# A nanobody against a cyanobacterial Trp-rich protein

This site asks a binder to cover nonpolar side chains while accommodating the charged groups beside them. The target, a TIGR02450 family Trp-rich protein from Cyanobacteriota, presents tryptophan, valine and leucine among histidine, arginine and glutamate. None of these binders has been made or tested; structures and binding effects alike are computed.

Target sequence: MAWRPARAWTSQRPVAGYRHFELITQGGRGPLRWVELAAVLAPSQRERVLWSELKDPSRWSSGWQSIPESDEDSSTQ

Starting nanobody: QLQLVESGGGLVQAGGSMRLSCAASRNVINEVVGWHRQAPGKQRELVAKIILEYQTFADSVKGRFTISRDNTKNTVYLQMNSLKVEDTAVYYCAARDPGHSDDYWGQGTQVTVSS

Co-folded model of the target and the binder:
Amino acid sequence: MAWRPARAWTSQRPVAGYRHFELITQGGRGPLRWVELAAVLAPSQRERVLWSELKDPSRWSSGWQSIPESDEDSSTQ
Amino acid sequence: QLQLVESGGGLVQAGGSMRLSCAASRNVINEVVGWHRQAPGKQRELVAKIILEYQTFADSVKGRFTISRDNTKNTVYLQMNSLKVEDTAVYYCAARDPGHSDDYWGQGTQVTVSS
């Protein structure tokens, strides 16, 4: 079964100060396929992310989840 | 299916306080829950959102309103302090579940702030 991006995402490290994102559109072809994610708490903050990055569990988790804080993450919301 | 029921609205004097409740028919701990309001003749506007331990507020209510939840009761609260006449509106609870693009909405509760 072919993989498809989820609608909700959590970044393992803050992106522009946010962790929780929603897919609003997608595009591209082959290895350059991407999604555009909007921050849930500030929808004007948009990030374009490749499908290959979304598949990396060290960078992204599907769904909205709490991420345990670390020293590197202490500056996030 | 998710049902949301708002309560706690009514009449309050300017400068007063009021707490609204949004009771959900199931657990919403991993969903975005928000309060919106619509005054007569105006577009509906966001008041506050909460997701997990994170929250945001409209500039017009920052410092006056707080949002919280009690997951044992599947309820989200909007505490409104230092109320102004311009806060008069119907307040709606909305939720978005992580697997869907559609919002669930309550029926609304009227808040009227008298001078």
């Amino acid at each position: 079964m072919a993989w498809r991006p989820a609608r909700a995402w959590t970044s393992q490290r803050p992106v522009a100060g946010y962790r929780h994102f929603e897919l609003i559109t997608q595009g591209g072809r082959g290895p350059l396929r991407w999604v555009e994610l909007a921050a849930v708490l500030a929808p004007s903050q948009r990030e374009r992310v490749l499908w290959s990055e979304l598949k990396d569990p060290s960078r992204w988790s599907s769904g909205w989840q709490s991420i345990p804080e670390s020293d590197e993450d202490s500056s996030t919301q | 299916q998710l049902q949301l029921v708002e309560s706690g609205g009514g009449l309050v004097q300017a400068g007063g306080s009021m707490r609204l409740s949004c009771a959900a028919s199931r657990n919403v701990i991993n969903e975005v829950v928000g309060w919106h309001r619509q005054a007569p003749g105006k577009q509906r506007e966001l008041v506050a959102k909460i997701i997990l331990e994170y929250q945001t507020f409209a500039d017009s209510v920052k410092g006056r309103f707080t949002i919280s939840r009690d997951n044992t009761k599947n309820t989200v609260y909007l505490q409104m302090n230092s109320l102004k006449v311009e806060d008069t509106a119907v307040y709606y609870c909305a939720a978005r579940d992580p697997g869907h693009s559609d919002d669930y909405w309550g029926q609304g509760t009227q808040v009227t702030v008298s001078s």

Numbering runs sequentially along each chain, without an antibody scheme. Initially, the binder's V32 (CDR1), I51 (CDR2), R96 and P98 (both CDR3) gather around target W64, and CDR2 also meets target H20, V40 and L41. Each variant is built on the baseline, the best design so far.

## 1. K49→Y and E53→L

In CDR2, K49 hydrogen-bonds to the backbone of target V40, and E53 to target S66. Swapped into the baseline, these replacements severely impair predicted binding. No reliable pose emerges. Losing the hydrogen bonds may be responsible, but the two effects cannot be separated. The starting design stays.

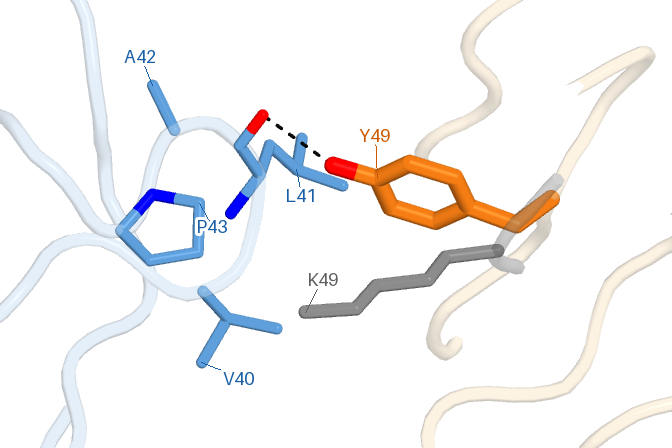
K49→Y, with the old side chain gray, the new one orange, and target V40, L41, A42 and P43 blue. In every panel, a dashed line is a polar contact in that particular model; the text counts only contacts that most of the models share.

## 2. S101→L

S101, in CDR3, only grazes target R7. Carrying leucine here, the binder forms a much stronger predicted interaction and becomes the baseline. L101 lies against target R7, E22 and W64, probably filling space that serine leaves open. Elsewhere, binder Y54 gains a hydrogen bond to target E69, while R96 loses its packing against target E22 but keeps their salt bridge.

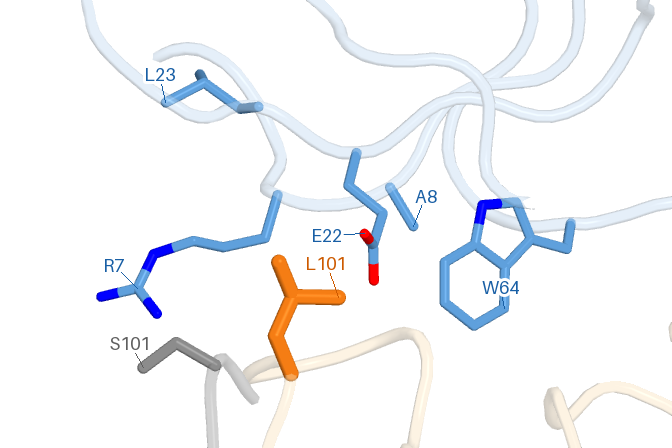
S101→L beside target R7, E22 and W64.

## 3. D97→F

This replacement changes a CDR3 aspartate that just brushes target W64. What follows is a large predicted impairment, and the variant is dropped. F97 hardly reaches W64 either, while binder L101 loses target E22 and W64, and Y54 loses target T76. The aspartate may help shape the loop.

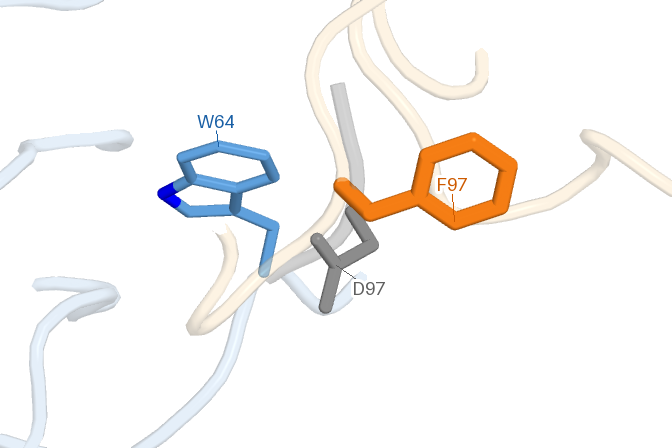
D97→F near target W64.

## 4. Y54→H and Q55→I

In CDR2, Y54 rests against target H20, L41, T76 and Q77 and hydrogen-bonds to E69; binder Q55 skims target L41. The replacements leave an about equally good predicted binder, so the baseline stands. H54 keeps L41, T76 and Q77, and I55 remains peripheral. A smaller ring may preserve enough of the packing.

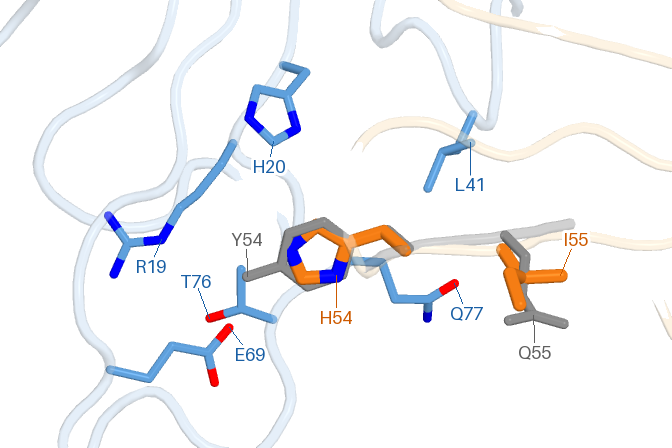
Y54→H and Q55→I with target H20, L41, E69, T76 and Q77.

## 5. R96→Y and L101→G

Binder R96 forms the salt bridge with target E22, and L101 covers target R7, E22 and W64. Together, the replacements sharply weaken modelled binding and are discarded. The binder has no dependable placement, plausibly because CDR3 gives up a charge pair and nonpolar bulk at once.

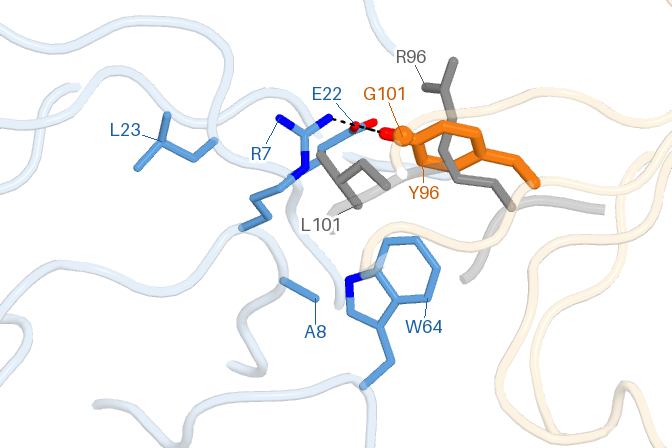
R96→Y and L101→G with target R7, E22 and W64.

## 6. F57→Y and L101→G

F57, in CDR2, makes no lasting target contact, whereas L101 meets target R7, E22 and W64. With both replaced, the predicted interaction is far weaker, and the baseline holds. Again the pose is uncertain. The shared loss of leucine is the natural suspect, though neither this variant nor the previous one isolates it.

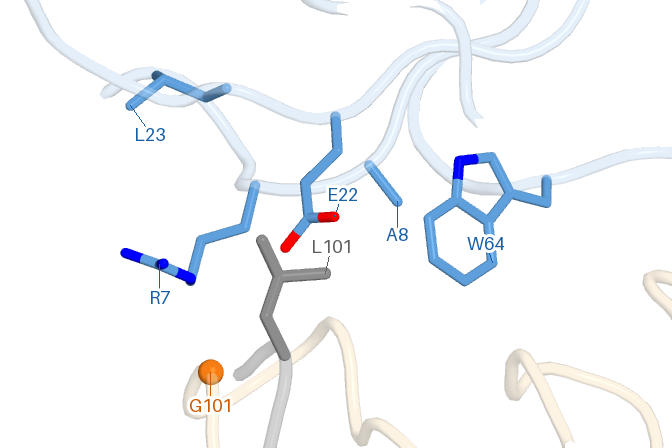
L101→G beside target R7, E22 and W64.

## 7. L52→S and L101→V

Both leucines shrink: L52, which sits against target H20 and Q65, and L101, against target R7, E22 and W64. Predicted binding falls steeply, and neither replacement is kept. S52 only skirts target H20, S66 and I67, V101 scarcely reaches R7, and binder E53 loses its bond to S66. Both new side chains seem too short.

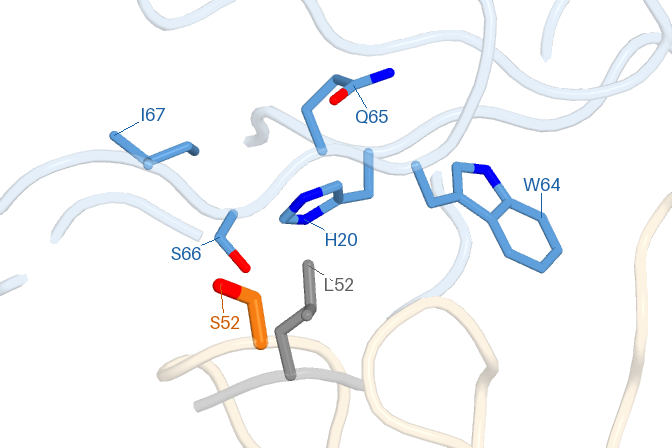
L52→S with target H20, Q65, S66 and I67.

## 8. K49→M and Y54→Q

Binder K49 bonds to the target's V40 backbone, while Y54 contacts target H20, L41, E69, T76 and Q77. The replacements leave a much weaker predicted binder, which is set aside. There is no trustworthy pose to inspect, but methionine cannot donate lysine's hydrogen bond and glutamine lacks a ring; either could matter.

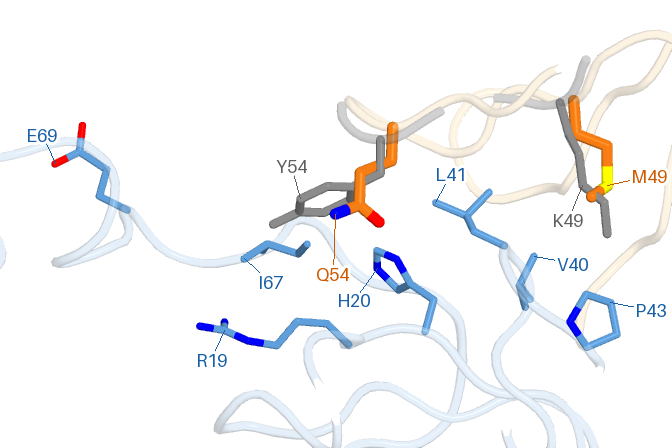
K49→M and Y54→Q with target H20, V40, L41 and E69.

## 9. D97→R

Binder D97 has only glancing contact with target W64. Reversing its charge greatly impairs computed binding, so aspartate stays. R97 is just as marginal, yet binder Y54, in another loop, loses target E69, T76 and Q77. This suggests an indirect effect on how the binder sits.

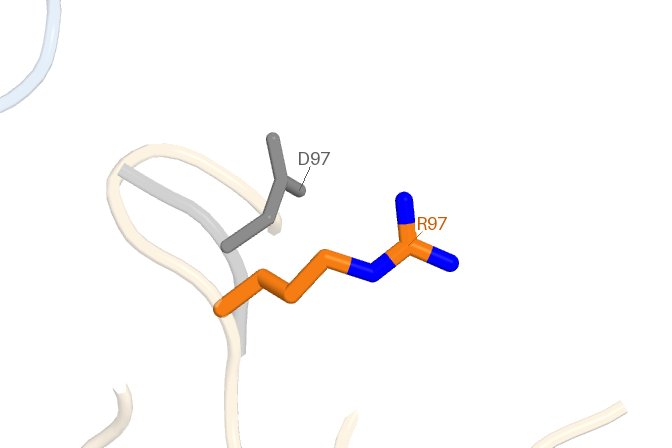
D97→R, with no target residue close enough to draw.

## 10. Y54→N

Binder Y54 spans target H20, L41, T76 and Q77 and bonds to E69. Carrying asparagine instead, the binder has a far weaker predicted interaction, and tyrosine is retained. N54 merely brushes H20 and L41, and binder E53 loses its bond to target S66. Alongside the histidine variant, this argues for a ring's broad surface.

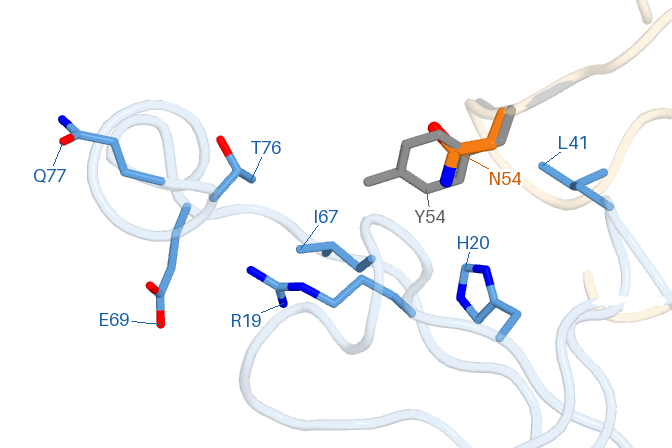
Y54→N with target H20, L41, E69, T76 and Q77.

## 11. V32→F and P98→W

Large aromatics replace V32, which touches target V40 and W64, and P98, which also meets W64. The predicted result is severe impairment, and the baseline is unchanged. No convincing pose is found. One or both rings may overcrowd the space around the target tryptophan.

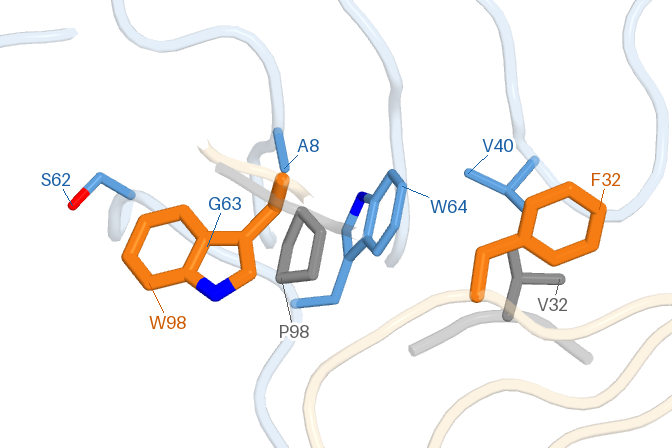
V32→F and P98→W with target A8, V40 and W64.

## 12. Q55→I and P98→A

Binder Q55 lightly touches target L41, and P98 leans on target W64. These replacements leave predicted binding about the same and are not adopted. I55 and A98 keep those contacts. Binder N30 gains a hydrogen bond to the W64 backbone and K49 settles against target V40, while I51 loses target H20. Gains and losses may cancel.

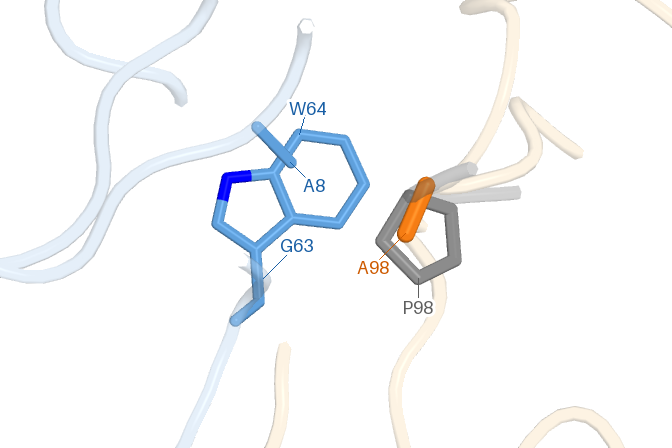
P98→A beside target A8, G63 and W64.

## 13. L52→I and P98→A

Binder L52 contacts target H20 and Q65, and P98 contacts target W64. Swapped in together, the replacements boost predicted binding, giving a new baseline. I52 additionally reaches target S66, and A98 keeps W64. Binder N30 bonds to the W64 backbone and K49 gains target L41, though E53 loses its S66 bond. Since alanine brings no net gain in variant 12, isoleucine's shape may contribute, but it is not tested alone.

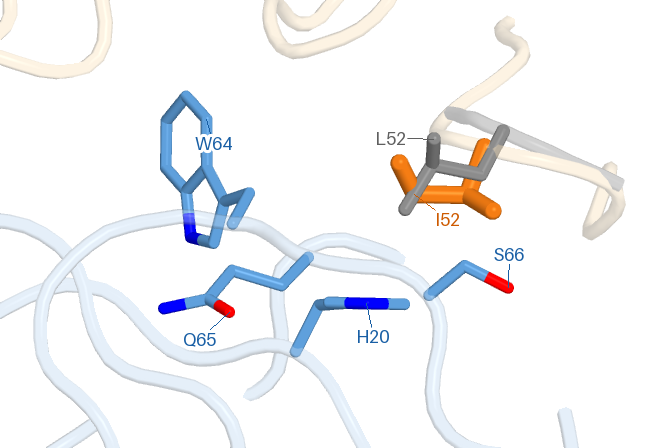
L52→I with target H20, W64, Q65 and S66.

## 14. V32→I and I52→L

Binder V32 meets target V40 and W64; I52 meets target H20, Q65 and S66. With these replacements, the modelled interaction is weaker, and the baseline remains. I32 keeps the same partners, but L52 loses S66. Binder E53 regains its S66 bond and K49 loses target L41. This partial reversal fits a preference for isoleucine at 52, without clearing I32.

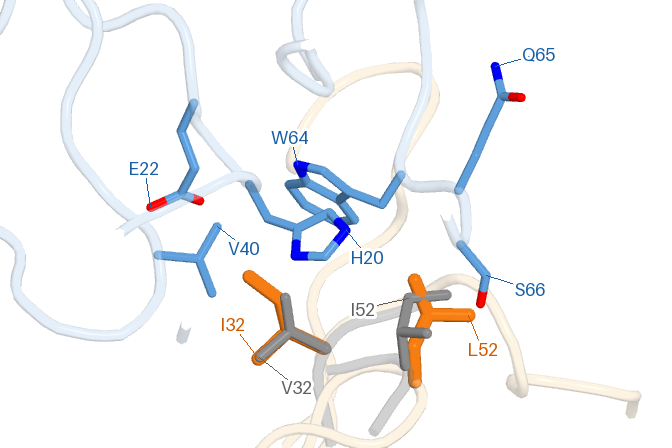
V32→I and I52→L with target H20, V40, W64, Q65 and S66.

## 15. N30→H and V32→L

CDR1 changes at N30, which bonds to the target's W64 backbone, and V32, which lies against target V40 and W64. What follows is enhanced predicted binding, and this becomes the baseline. H30 and L32 keep the same partners, so the contacts do not explain the gain or assign it to either replacement.

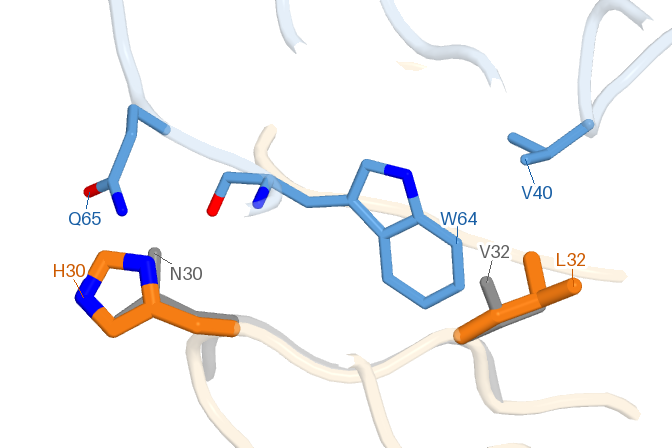
N30→H and V32→L with target V40, W64 and Q65.

## 16. H30→N and I52→G

Binder H30 bonds to the target's W64 backbone, and I52 now touches target H20, W64, Q65 and S66. The replacements leave a weaker predicted binder and are dropped. N30 touches W64 without the hydrogen bond, and G52 has no stable contact. Either loss could account for the decline.

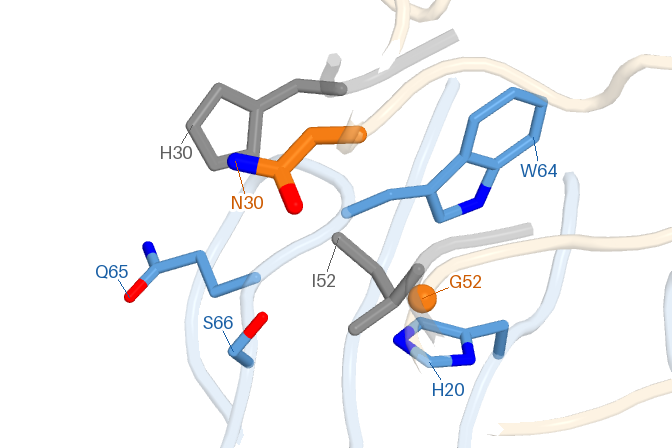
H30→N and I52→G with target H20, W64, Q65 and S66.

## 17. D97→Y

Binder D97 still sits at the fringe of target W64. Introducing tyrosine strongly impairs predicted binding, and the baseline stands. Y97 stays peripheral. Binder R96 regains packing against target E22, but L101 loses both E22 and W64. As with phenylalanine, a disturbed CDR3 seems likely.

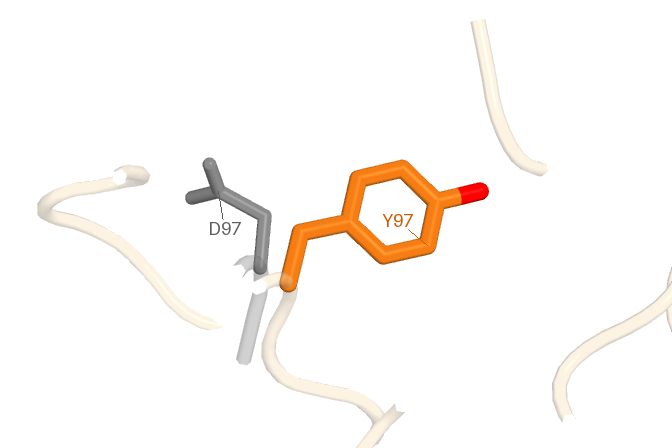
D97→Y, with no target residue near enough to show.

## 18. H30→V and K49→F

Binder H30 and K49 bond to the target backbone at W64 and V40, respectively, and K49 also lies along target L41. Carrying both replacements, the binder has a far weaker expected interaction and is not taken forward. Its pose is unresolved. Neither new side chain can hydrogen-bond, which may explain the loss.

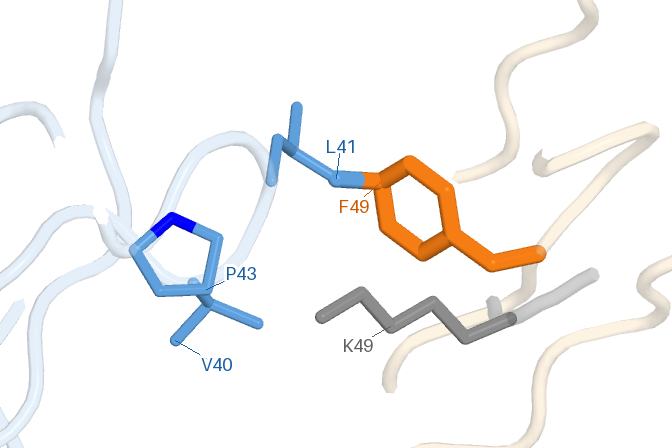
K49→F beside target V40, L41 and P43.

## 19. L32→R and G99→A

The binder changes at L32, which contacts target V40 and W64, and at G99 in CDR3, which grazes target R7. There is essentially no net predicted effect, so the baseline stays. Both positions keep their contacts, and binder Y54 picks up target L41. Arginine's aliphatic stem may stand in for leucine.

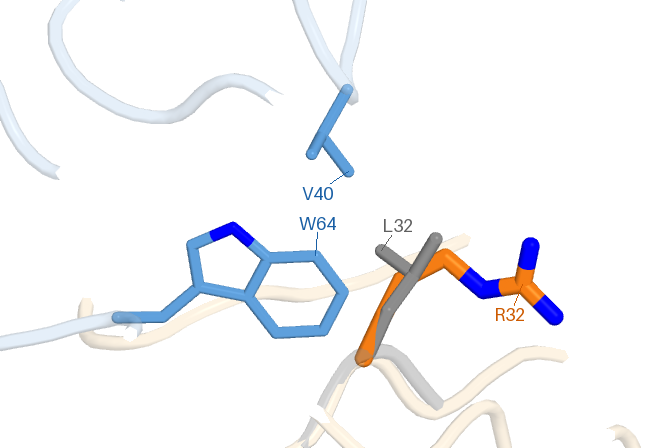
L32→R with target V40 and W64.

## What this target wants

The best design is variant 15, predicted to bind far better than the start, with a confidently modelled interface. It carries N30→H, V32→L, L52→I, P98→A and S101→L.

Final sequence: QLQLVESGGGLVQAGGSMRLSCAASRNVIHELVGWHRQAPGKQRELVAKIIIEYQTFADSVKGRFTISRDNTKNTVYLQMNSLKVEDTAVYYCAARDAGHLDDYWGQGTQVTVSS

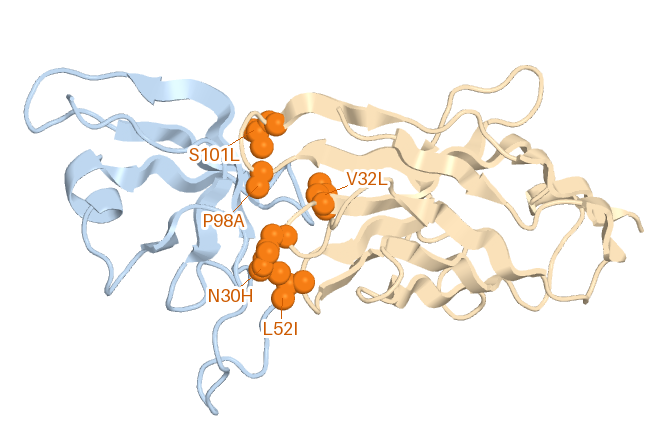
The final complex, with the target pale blue, the binder pale orange, and side chains that differ from the start as orange spheres.

The predictions favor surrounding target W64 with mostly aliphatic side chains: binder L32, I51, I52, A98 and L101. The evidence is clearest for leucine at 101, which also reaches target R7 and E22. Position 32 appears to tolerate arginine, and 98 accepts alanine or proline. At 54, a ring such as tyrosine or histidine is favored against target T76 and Q77, while binder T56 rests on target L41.

The favored designs also keep polar anchors: binder H30 and K49 bonding to the target backbone, and R96 pairing with target E22, although these are only changed alongside other positions. Binder E53's hydrogen bond appears dispensable, and that residue ends up near the like charge of target E69.

The predictions disfavor shrinking 52 and 101, asparagine at 54, nonpolar or aromatic replacements at 49 in the pairs tried, and large aromatics at 32 and 98 together. They also favor keeping D97: it hardly meets the target, yet every replacement tried there greatly weakens predicted binding.